# Design review: a nanobody against a hydrogenase maturation protease

The target is a hydrogenase maturation protease from Cyanophyceae.

Target sequence: MFERSKILIIGYGNTLRGDDGVGYKIAEMIEQWNLDNITSIAVHQLTPDLADKIAQSDTVFFIDAIPIHDINTANIQIKTLSINEKINNLAHHNNPEQLLYLTAAIYQKFPIAYWILVPALNFNFSEEFSLITQNHVNLTLEKIKNMLSIK

Starting nanobody, numbered sequentially along the chain: EVQLVESGGGLVQPGGSLRLSCAASGRTFSDYDMAWFRQAPGQEREFVAGIKWGGIDTLYADSVRGRFTNSRDNSKNTLYLQMNSLRAEDTAVYYCAAIEAGDDDIPVEEEDYSYWGQGTLVTVSS

In silico complex, binder last:
Amino acid sequence: MFERSKILIIGYGNTLRGDDGVGYKIAEMIEQWNLDNITSIAVHQLTPDLADKIAQSDTVFFIDAIPIHDINTANIQIKTLSINEKINNLAHHNNPEQLLYLTAAIYQKFPIAYWILVPALNFNFSEEFSLITQNHVNLTLEKIKNMLSIK
Amino acid sequence: EVQLVESGGGLVQPGGSLRLSCAASGRTFSDYDMAWFRQAPGQEREFVAGIKWGGIDTLYADSVRGRFTNSRDNSKNTLYLQMNSLRAEDTAVYYCAAIEAGDDDIPVEEEDYSYWGQGTLVTVSS
């Protein structure tokens, strides 16, 4: 009997605010991969009810936009997250670290977690991505494929 | 062809911990899916844990799930097995194995693996 790792992707952001929806859209694109051990969820914002799904995974990826003001500083960031005891007192659930804390507190589960931050230039009221953000979407998908051993 | 050398075996008490390493050389490490197997005296070699070339997608035998963590550092060409909460039945020679990376699931049969290390002995005893 063998147990394969369960991988969860949570892409989030407001698709009505231009490039702020990049996490949401990347999660939608990954769902189309239709891979047995990967679950991909697109949401407009992180909510406490996601803790149940996070608890059922071995590894979770949070995909979000990060605002940039200069095209020359635009890099995709990948951060490993850990539970911080100091965050415990704030009781906020609107960022990945606090959602991980909630998951640990309720379910006693500690998945490995990554935070992928995709540069975003255009937060104007629009459903369209800027051209530079479209390039970063493709780069982000390639980075995720490499991490998940998908050719 | 890739060459594999295990290290980190030894004598440990039940409930103890041990970390095994497998150093790879000769070919690009990220071209390989990696696994640990073990062989107790008088037994066939059995699958313990596997990890695909990207380092996230893993597979564990039920007997070690929750106690062992398989990981890899592709920048150091090294595979690791962190073994916690060790039991007497974990006593075995542990082998590092490699197969060329593909889209397939991690193989669990020893016949599927092309490259092998020499093994490192782990003894769990009072």

All structures and binding outcomes here are predictions, with no experimental measurements behind them.

## 1. D57Y

Asp57, in the binder's CDR2, forms a salt bridge with target Arg4 and hydrogen bonds with target Ser5 and Asn37. With D57Y, the predicted affinity of the binder for the target falls.

Tyrosine hydrogen-bonds to Arg4 and lies against Arg4 and Asn37, but it cannot supply the negative charge, which likely explains the decline. A backbone hydrogen bond from binder Ala101 to target Lys151 also disappears.

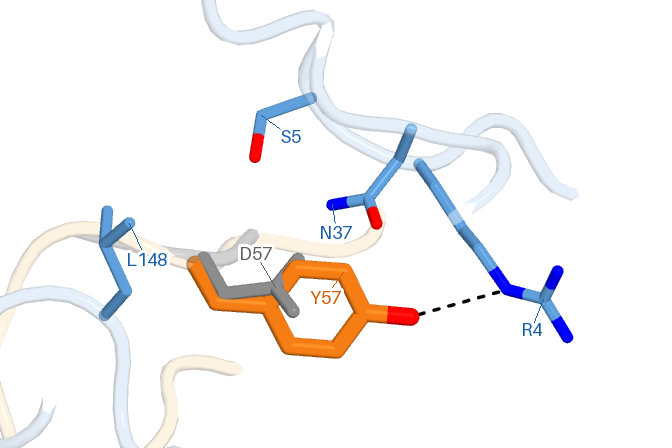
D57Y beside target Arg4, Ser5 and Asn37, with the old side chain gray, the new one orange and target residues blue. Here and below, any dashes link polar atoms that lie close in one sampled model; only those that persist from model to model count as bonds in the text.

## 2. I56W

Ile56 in CDR2 sits in a largely hydrophobic patch formed by target Ile7, Thr59, Tyr114, Met147 and Leu148. The modelled affinity of the I56W candidate appears far lower than that of the parent sequence.

Tryptophan reaches target Phe61 and bonds backbone to backbone with Met147, but leaves Ile7 and Leu148. Next door, binder Asp57 loses its hydrogen bonds to target Ser5 and Asn37. The indole seems too large to fit without disturbing the loop.

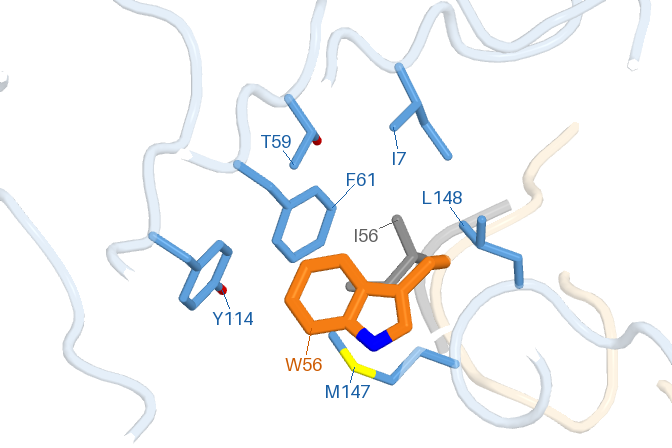
I56W among target Ile7, Thr59, Phe61, Tyr114, Met147 and Leu148.

## 3. V108T

Val108 in CDR3 rests against target Phe2. After V108T, computed affinity holds, and the parent sequence is kept.

Threonine has nearly the same branched shape as valine and preserves the contact, which suggests that a hydroxyl is tolerated beside this ring. Binder Trp53 loses touch with target Lys151 at no evident cost.

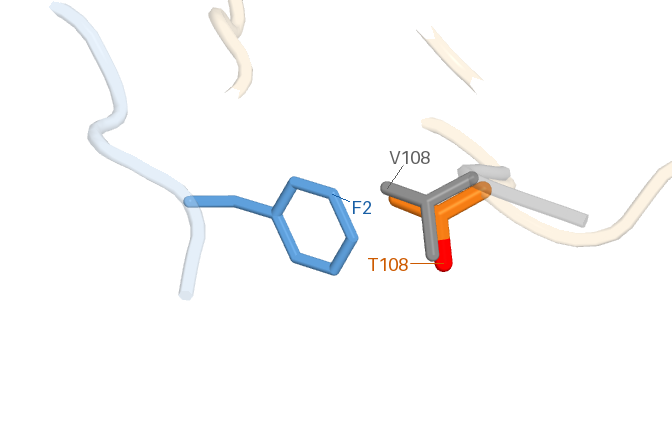
V108T next to target Phe2.

## 4. G54Y

Gly54 in CDR2 hydrogen-bonds through its backbone to target Ser149. Assessed against the parent sequence, the G54Y candidate is predicted to bind far worse.

No reliable bound structure emerges, so its contacts are unknown. There may be no room for an aromatic ring here, or the loop may need a backbone conformation that only glycine adopts easily.

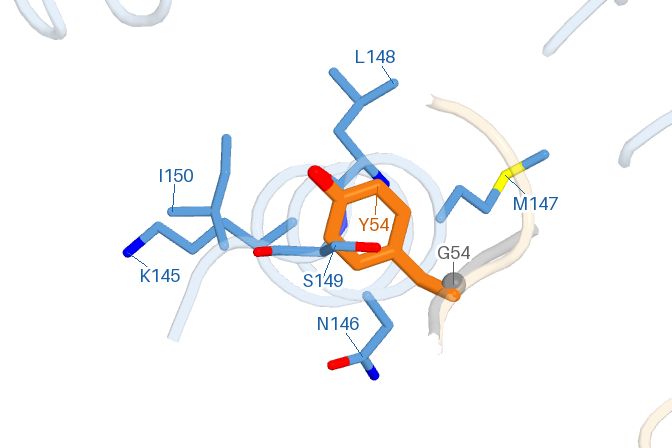
G54Y laid onto the parent sequence's pose, beside target residues Lys145 to Ile150.

## 5. T58P

The backbone of Thr58 in CDR2 hydrogen-bonds with target Ser5, including a pairing of the two main chains. T58P is expected to impair binding severely.

The candidate cannot be placed on the target with confidence. Proline lacks an amide hydrogen and restricts backbone geometry, so it plausibly breaks that pairing.

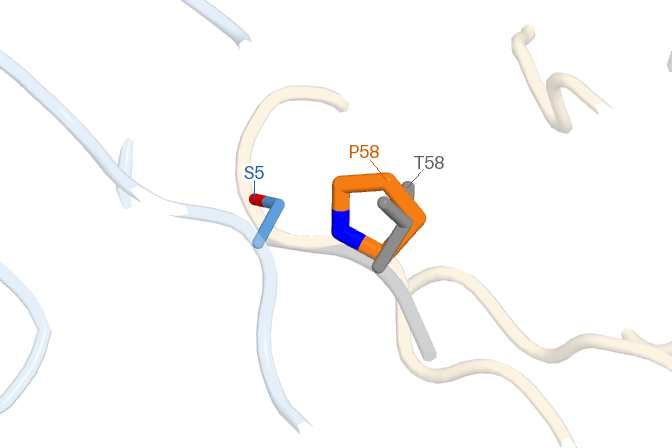
T58P next to target Ser5.

## 6. D103E

Asp103 in CDR3 only grazes target Lys151. With D103E, predicted affinity stays about where it was, and the mutation is not kept.

The longer glutamate lies against Lys151, while binder Trp53 and Ala101 lose their contacts with that lysine. These changes may cancel, or the target's last residue may simply contribute little.

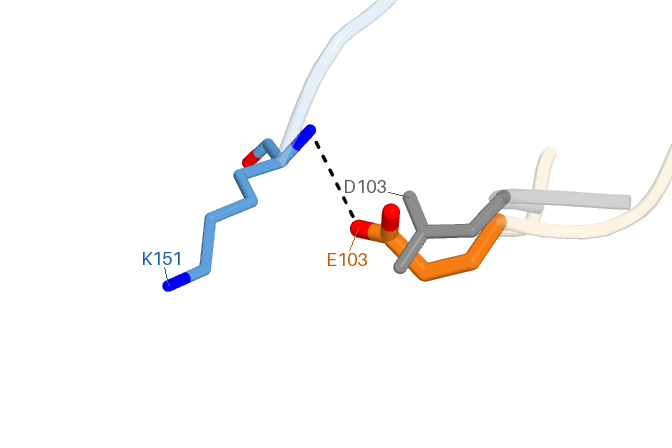
D103E next to target Lys151.

## 7. I56T

I56T puts a smaller, polar side chain where binder Ile56 meets target Ile7, Thr59, Tyr114, Met147 and Leu148. Compared with the parent sequence, the candidate seems to have lower affinity in the prediction.

Threonine touches target Phe61 and Met147 and makes hydrogen bonds to Ser5 and the Met147 backbone, but gives up the rest of the patch. Binder Asp57 again loses its bonds to target Ser5 and Asn37. The new polar contacts apparently do not make up for the lost hydrophobic packing.

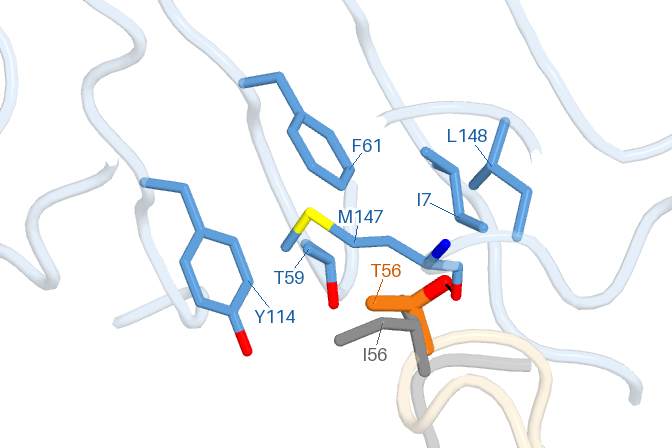
I56T among target Ile7, Thr59, Phe61, Tyr114, Met147 and Leu148.

## 8. K52T

Lys52 in CDR2 leans on target Ser149. As a result of K52T, computed affinity decreases sharply.

Threonine still touches Ser149 and even adds a hydrogen bond to it. Elsewhere, binder Thr58 gains a bond to target Ser5, and binder Ala101 loses its bond to target Lys151. These contacts do not explain so large a drop.

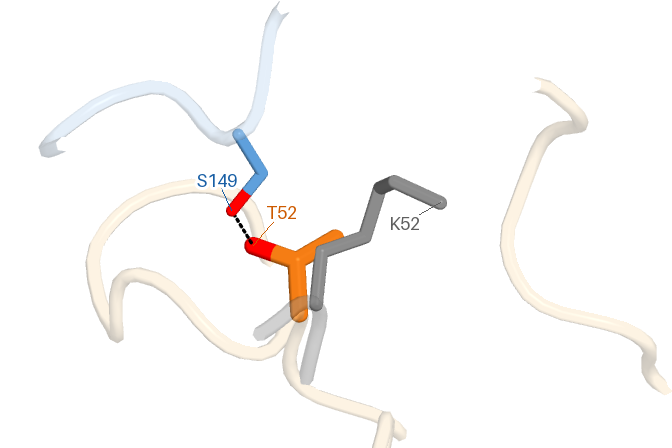
K52T next to target Ser149.

## 9. D57E

D57E lengthens the binder's acidic side chain that engages target Arg4, Ser5 and Asn37. Set against the parent sequence, this candidate's modelled binding is judged worse.

Glutamate keeps the Arg4 salt bridge but loses the hydrogen bonds to Ser5 and Asn37. A new salt bridge between binder Arg65 and target Asp58 does not compensate. Together with D57Y, this suggests that the site needs aspartate's short reach as well as its charge.

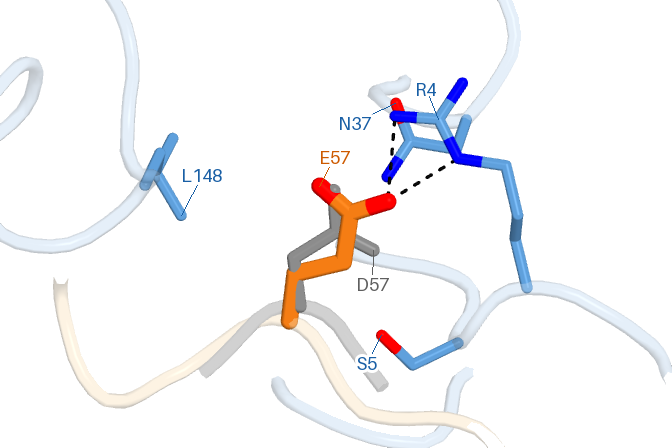
D57E beside target Arg4, Ser5 and Asn37.

## 10. I56V

I56V trims a carbon from binder Ile56, which contacts target Ile7, Thr59, Tyr114, Met147 and Leu148. The mutation is predicted to improve binding, and this candidate becomes the parent sequence.

Valine exchanges Tyr114 for target Phe61 and keeps the rest of the patch, including Ile7 and Leu148, which tryptophan and threonine both lose. A compact, branched, nonpolar side chain probably fits this surface more comfortably. The gain comes despite the loss of binder Asp105's salt bridge to target Arg4, and of the hydrogen bonds from binder Asp57 and Ala101 to target Ser5 and Lys151, respectively.

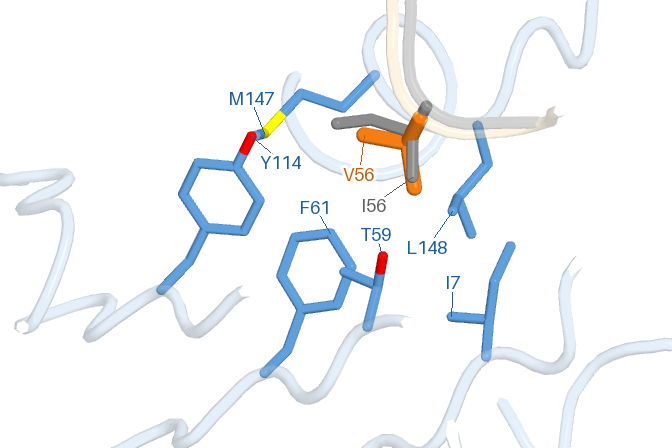
I56V among target Ile7, Thr59, Phe61, Tyr114, Met147 and Leu148.

## 11. T58L

In the new parent sequence, binder Thr58 hydrogen-bonds to target Ser5 through both its backbone and its hydroxyl. With T58L, computed affinity is essentially unchanged, so threonine stays.

Leucine retains the backbone bonds and replaces the hydroxyl's bond with simple packing against Ser5. The main chain appears to do most of the work at this position.

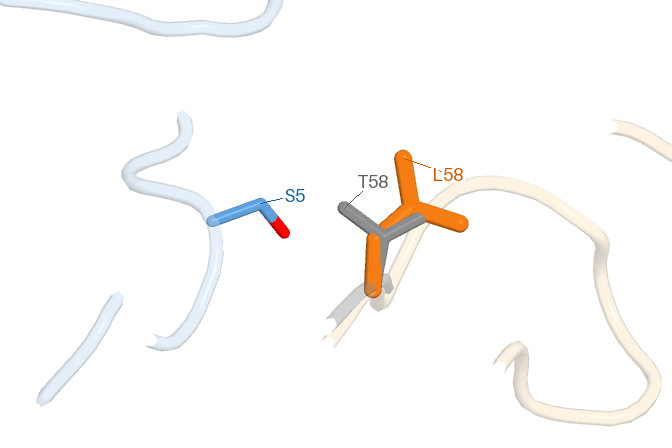
T58L next to target Ser5.

## 12. V56M

Binder Val56 nestles against target Ile7, Thr59, Phe61, Met147 and Leu148. The V56M candidate's predicted affinity comes out far below that of the parent sequence.

Methionine reaches target Tyr114 and makes backbone hydrogen bonds to target Ser5 and Met147, but loses Ile7 and Thr59. Hydrophobicity alone thus seems insufficient. Every unfavorable substitution at binder position 56 loses the Ile7 contact, which may be a sign of poor seating in the patch.

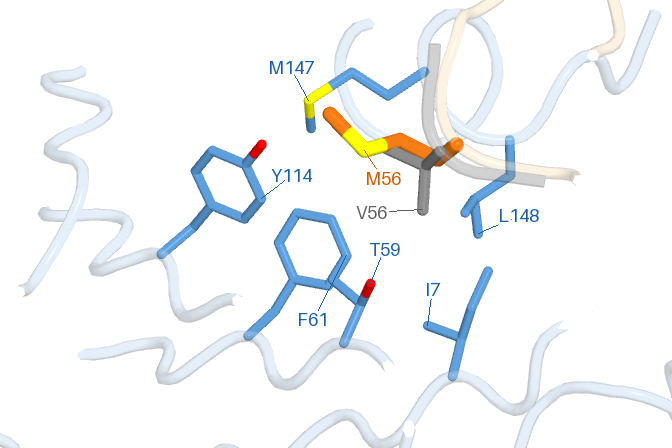
V56M among target Ile7, Thr59, Phe61, Tyr114, Met147 and Leu148.

## 13. L59K

Leu59 in CDR2 lies along target Phe2, Glu3 and Arg4. Following L59K, modelled affinity holds steady, and the parent sequence is unchanged.

Lysine keeps the Phe2 and Arg4 contacts, presumably through its aliphatic stem, and leaves Glu3. Binder Asp57 regains its hydrogen bond to target Ser5 and binder Asp105 its salt bridge to target Arg4, with no net benefit.

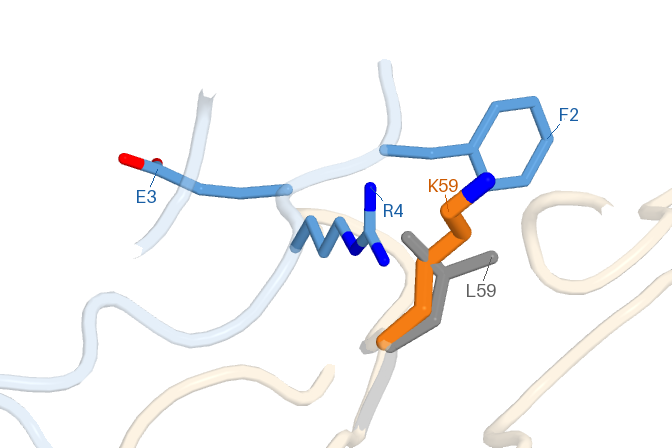
L59K beside target Phe2, Glu3 and Arg4.

## 14. G54Q

G54Q adds a flexible polar side chain at binder Gly54, whose backbone bonds to target Ser149. In comparison with the parent sequence, its computed binding is rated much worse.

Glutamine hydrogen-bonds to target Ser149 and the Asn146 backbone, and touches Asn146 and Met147. However, binder Trp53 comes away from target Ser149 and Lys151, and binder Val56 trades target Ile7 for Tyr114. The added side chain seems to make its contacts by displacing its neighbors.

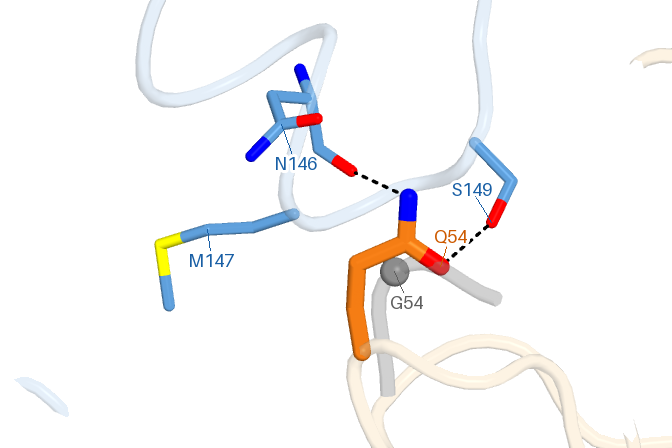
G54Q beside target Asn146, Met147 and Ser149.

## 15. G54N

G54N places a shorter amide at binder Gly54, again at the backbone contact with target Ser149. The prediction is that it greatly weakens binding.

The modelling yields no dependable arrangement of the complex. With tyrosine, glutamine and asparagine all strongly disfavored, the position likely depends on glycine's small size or backbone freedom.

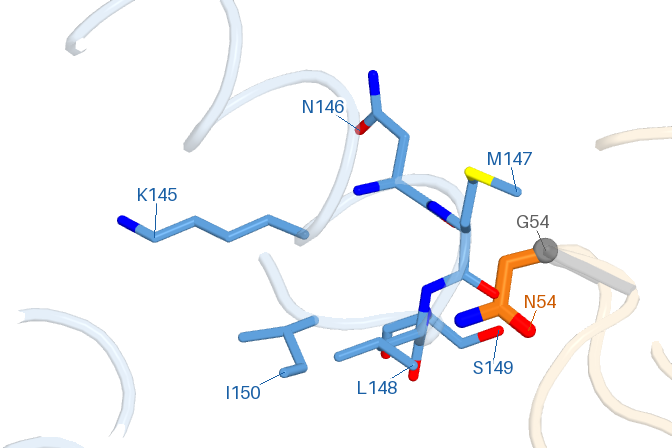
G54N laid onto the parent sequence's pose, beside target residues Lys145 to Ile150.

## 16. T58S

T58S removes a methyl group from binder Thr58, whose backbone and hydroxyl both bond to target Ser5. With this mutation, predicted affinity rises, and the candidate, which also carries I56V, becomes the parent sequence.

Serine keeps the backbone bonds but shows no side-chain bond to Ser5, so the contacts do not account for the gain. A smaller residue may let the main chains pair more easily. Loss of beta branching is unlikely to be the whole reason, since leucine also lacks it and is neutral.

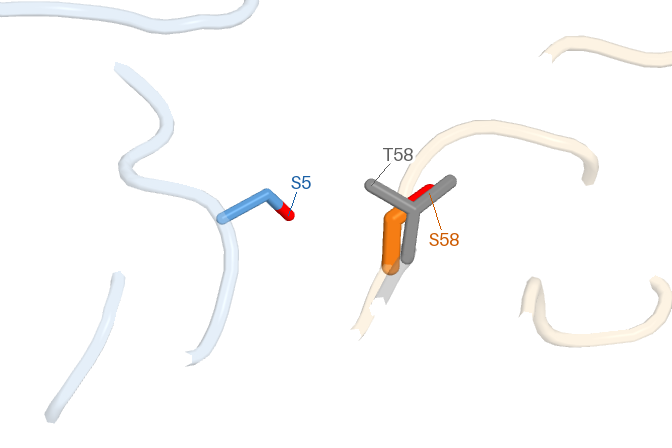
T58S next to target Ser5.

## 17. V108T

Binder Val108 still touches target Phe2 when V108T is made in the updated parent sequence. The candidate's modelled affinity appears about the same as the parent's, and valine is retained.

Threonine again maintains the Phe2 contact. The same result in both backgrounds supports the idea that this site accepts some polarity when shape is preserved.

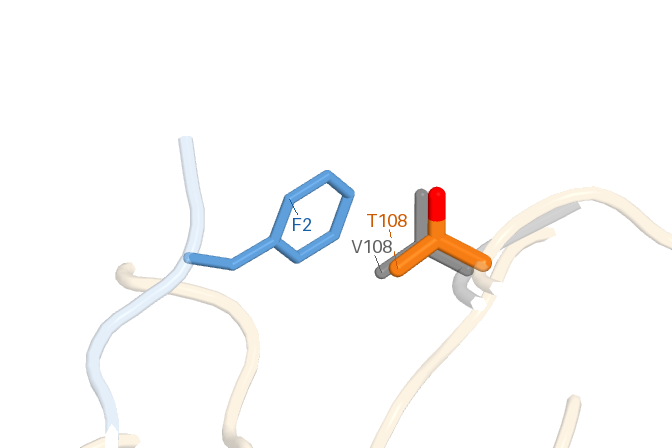
V108T beside target Phe2.

## 18. S58P

Binder Ser58 holds target Ser5 through backbone hydrogen bonds. As a result of S58P, expected affinity drops steeply.

As with T58P, no trustworthy binding pose is found. Threonine, leucine and serine all sustain the main-chain pairing, so proline's ring and missing amide hydrogen are the likely problem.

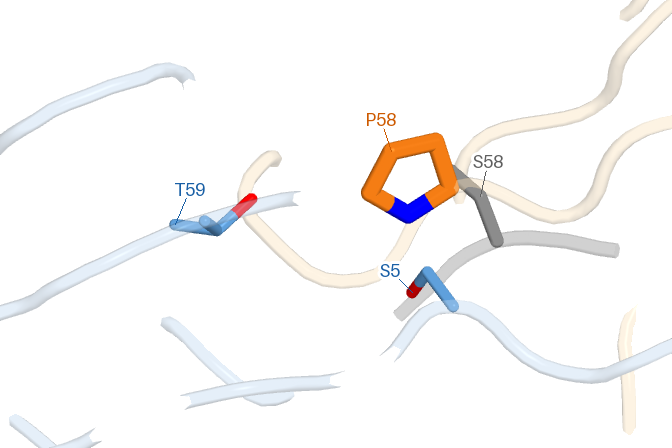
S58P beside target Ser5 and Thr59.

## The resulting design

The best design carries I56V and T58S. It is predicted to bind better than the starting nanobody, and its interface is modelled with confidence.

Final sequence: EVQLVESGGGLVQPGGSLRLSCAASGRTFSDYDMAWFRQAPGQEREFVAGIKWGGVDSLYADSVRGRFTNSRDNSKNTLYLQMNSLRAEDTAVYYCAAIEAGDDDIPVEEEDYSYWGQGTLVTVSS

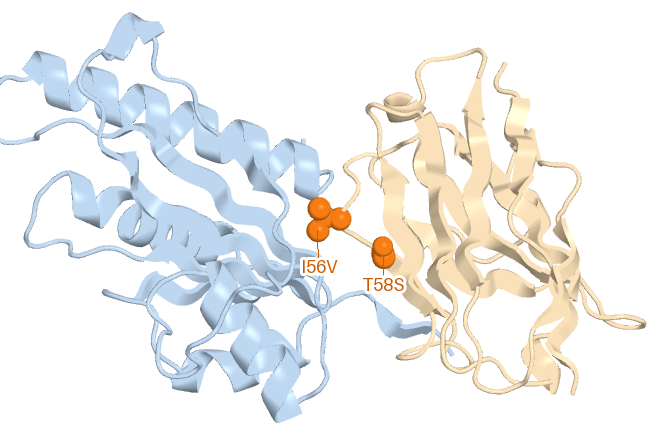
The final complex, with the target pale blue, the binder pale orange and the side chains changed by I56V and T58S as orange spheres.

## What this target wants from a binder

The predictions favor an interface carried by CDR2, which engages both ends of the target chain. At binder position 56 they prefer a compact, branched hydrophobic residue, valine over isoleucine, seated against target Ile7, Thr59, Phe61, Met147 and Leu148. Position 57 does best with aspartate, facing target Arg4 and Asn37. Position 58 needs a backbone able to pair with target Ser5, and serine is the best residue tried. Binder Gly54 and Lys52 are best kept, although the reason for lysine is unclear.

The modelled interface extends into the binder's framework: Phe47 and Ala61 touch target Phe2, Tyr60 and Asp62 pair with the backbones of target Glu3 and Met1, and Arg65 forms salt bridges with target Glu3 and Asp58. These binder positions are untested by mutation. L59K, D103E and V108T are tolerated without predicted gain.

The predictions disfavor proline at binder position 58, added bulk at 54, threonine at 52, longer side chains at 57, and large, long or polar ones at 56. Extra hydrogen bonds are a poor guide here, since several weaker candidates gain them, while both predicted improvements come from removing a single carbon from a residue already at the interface.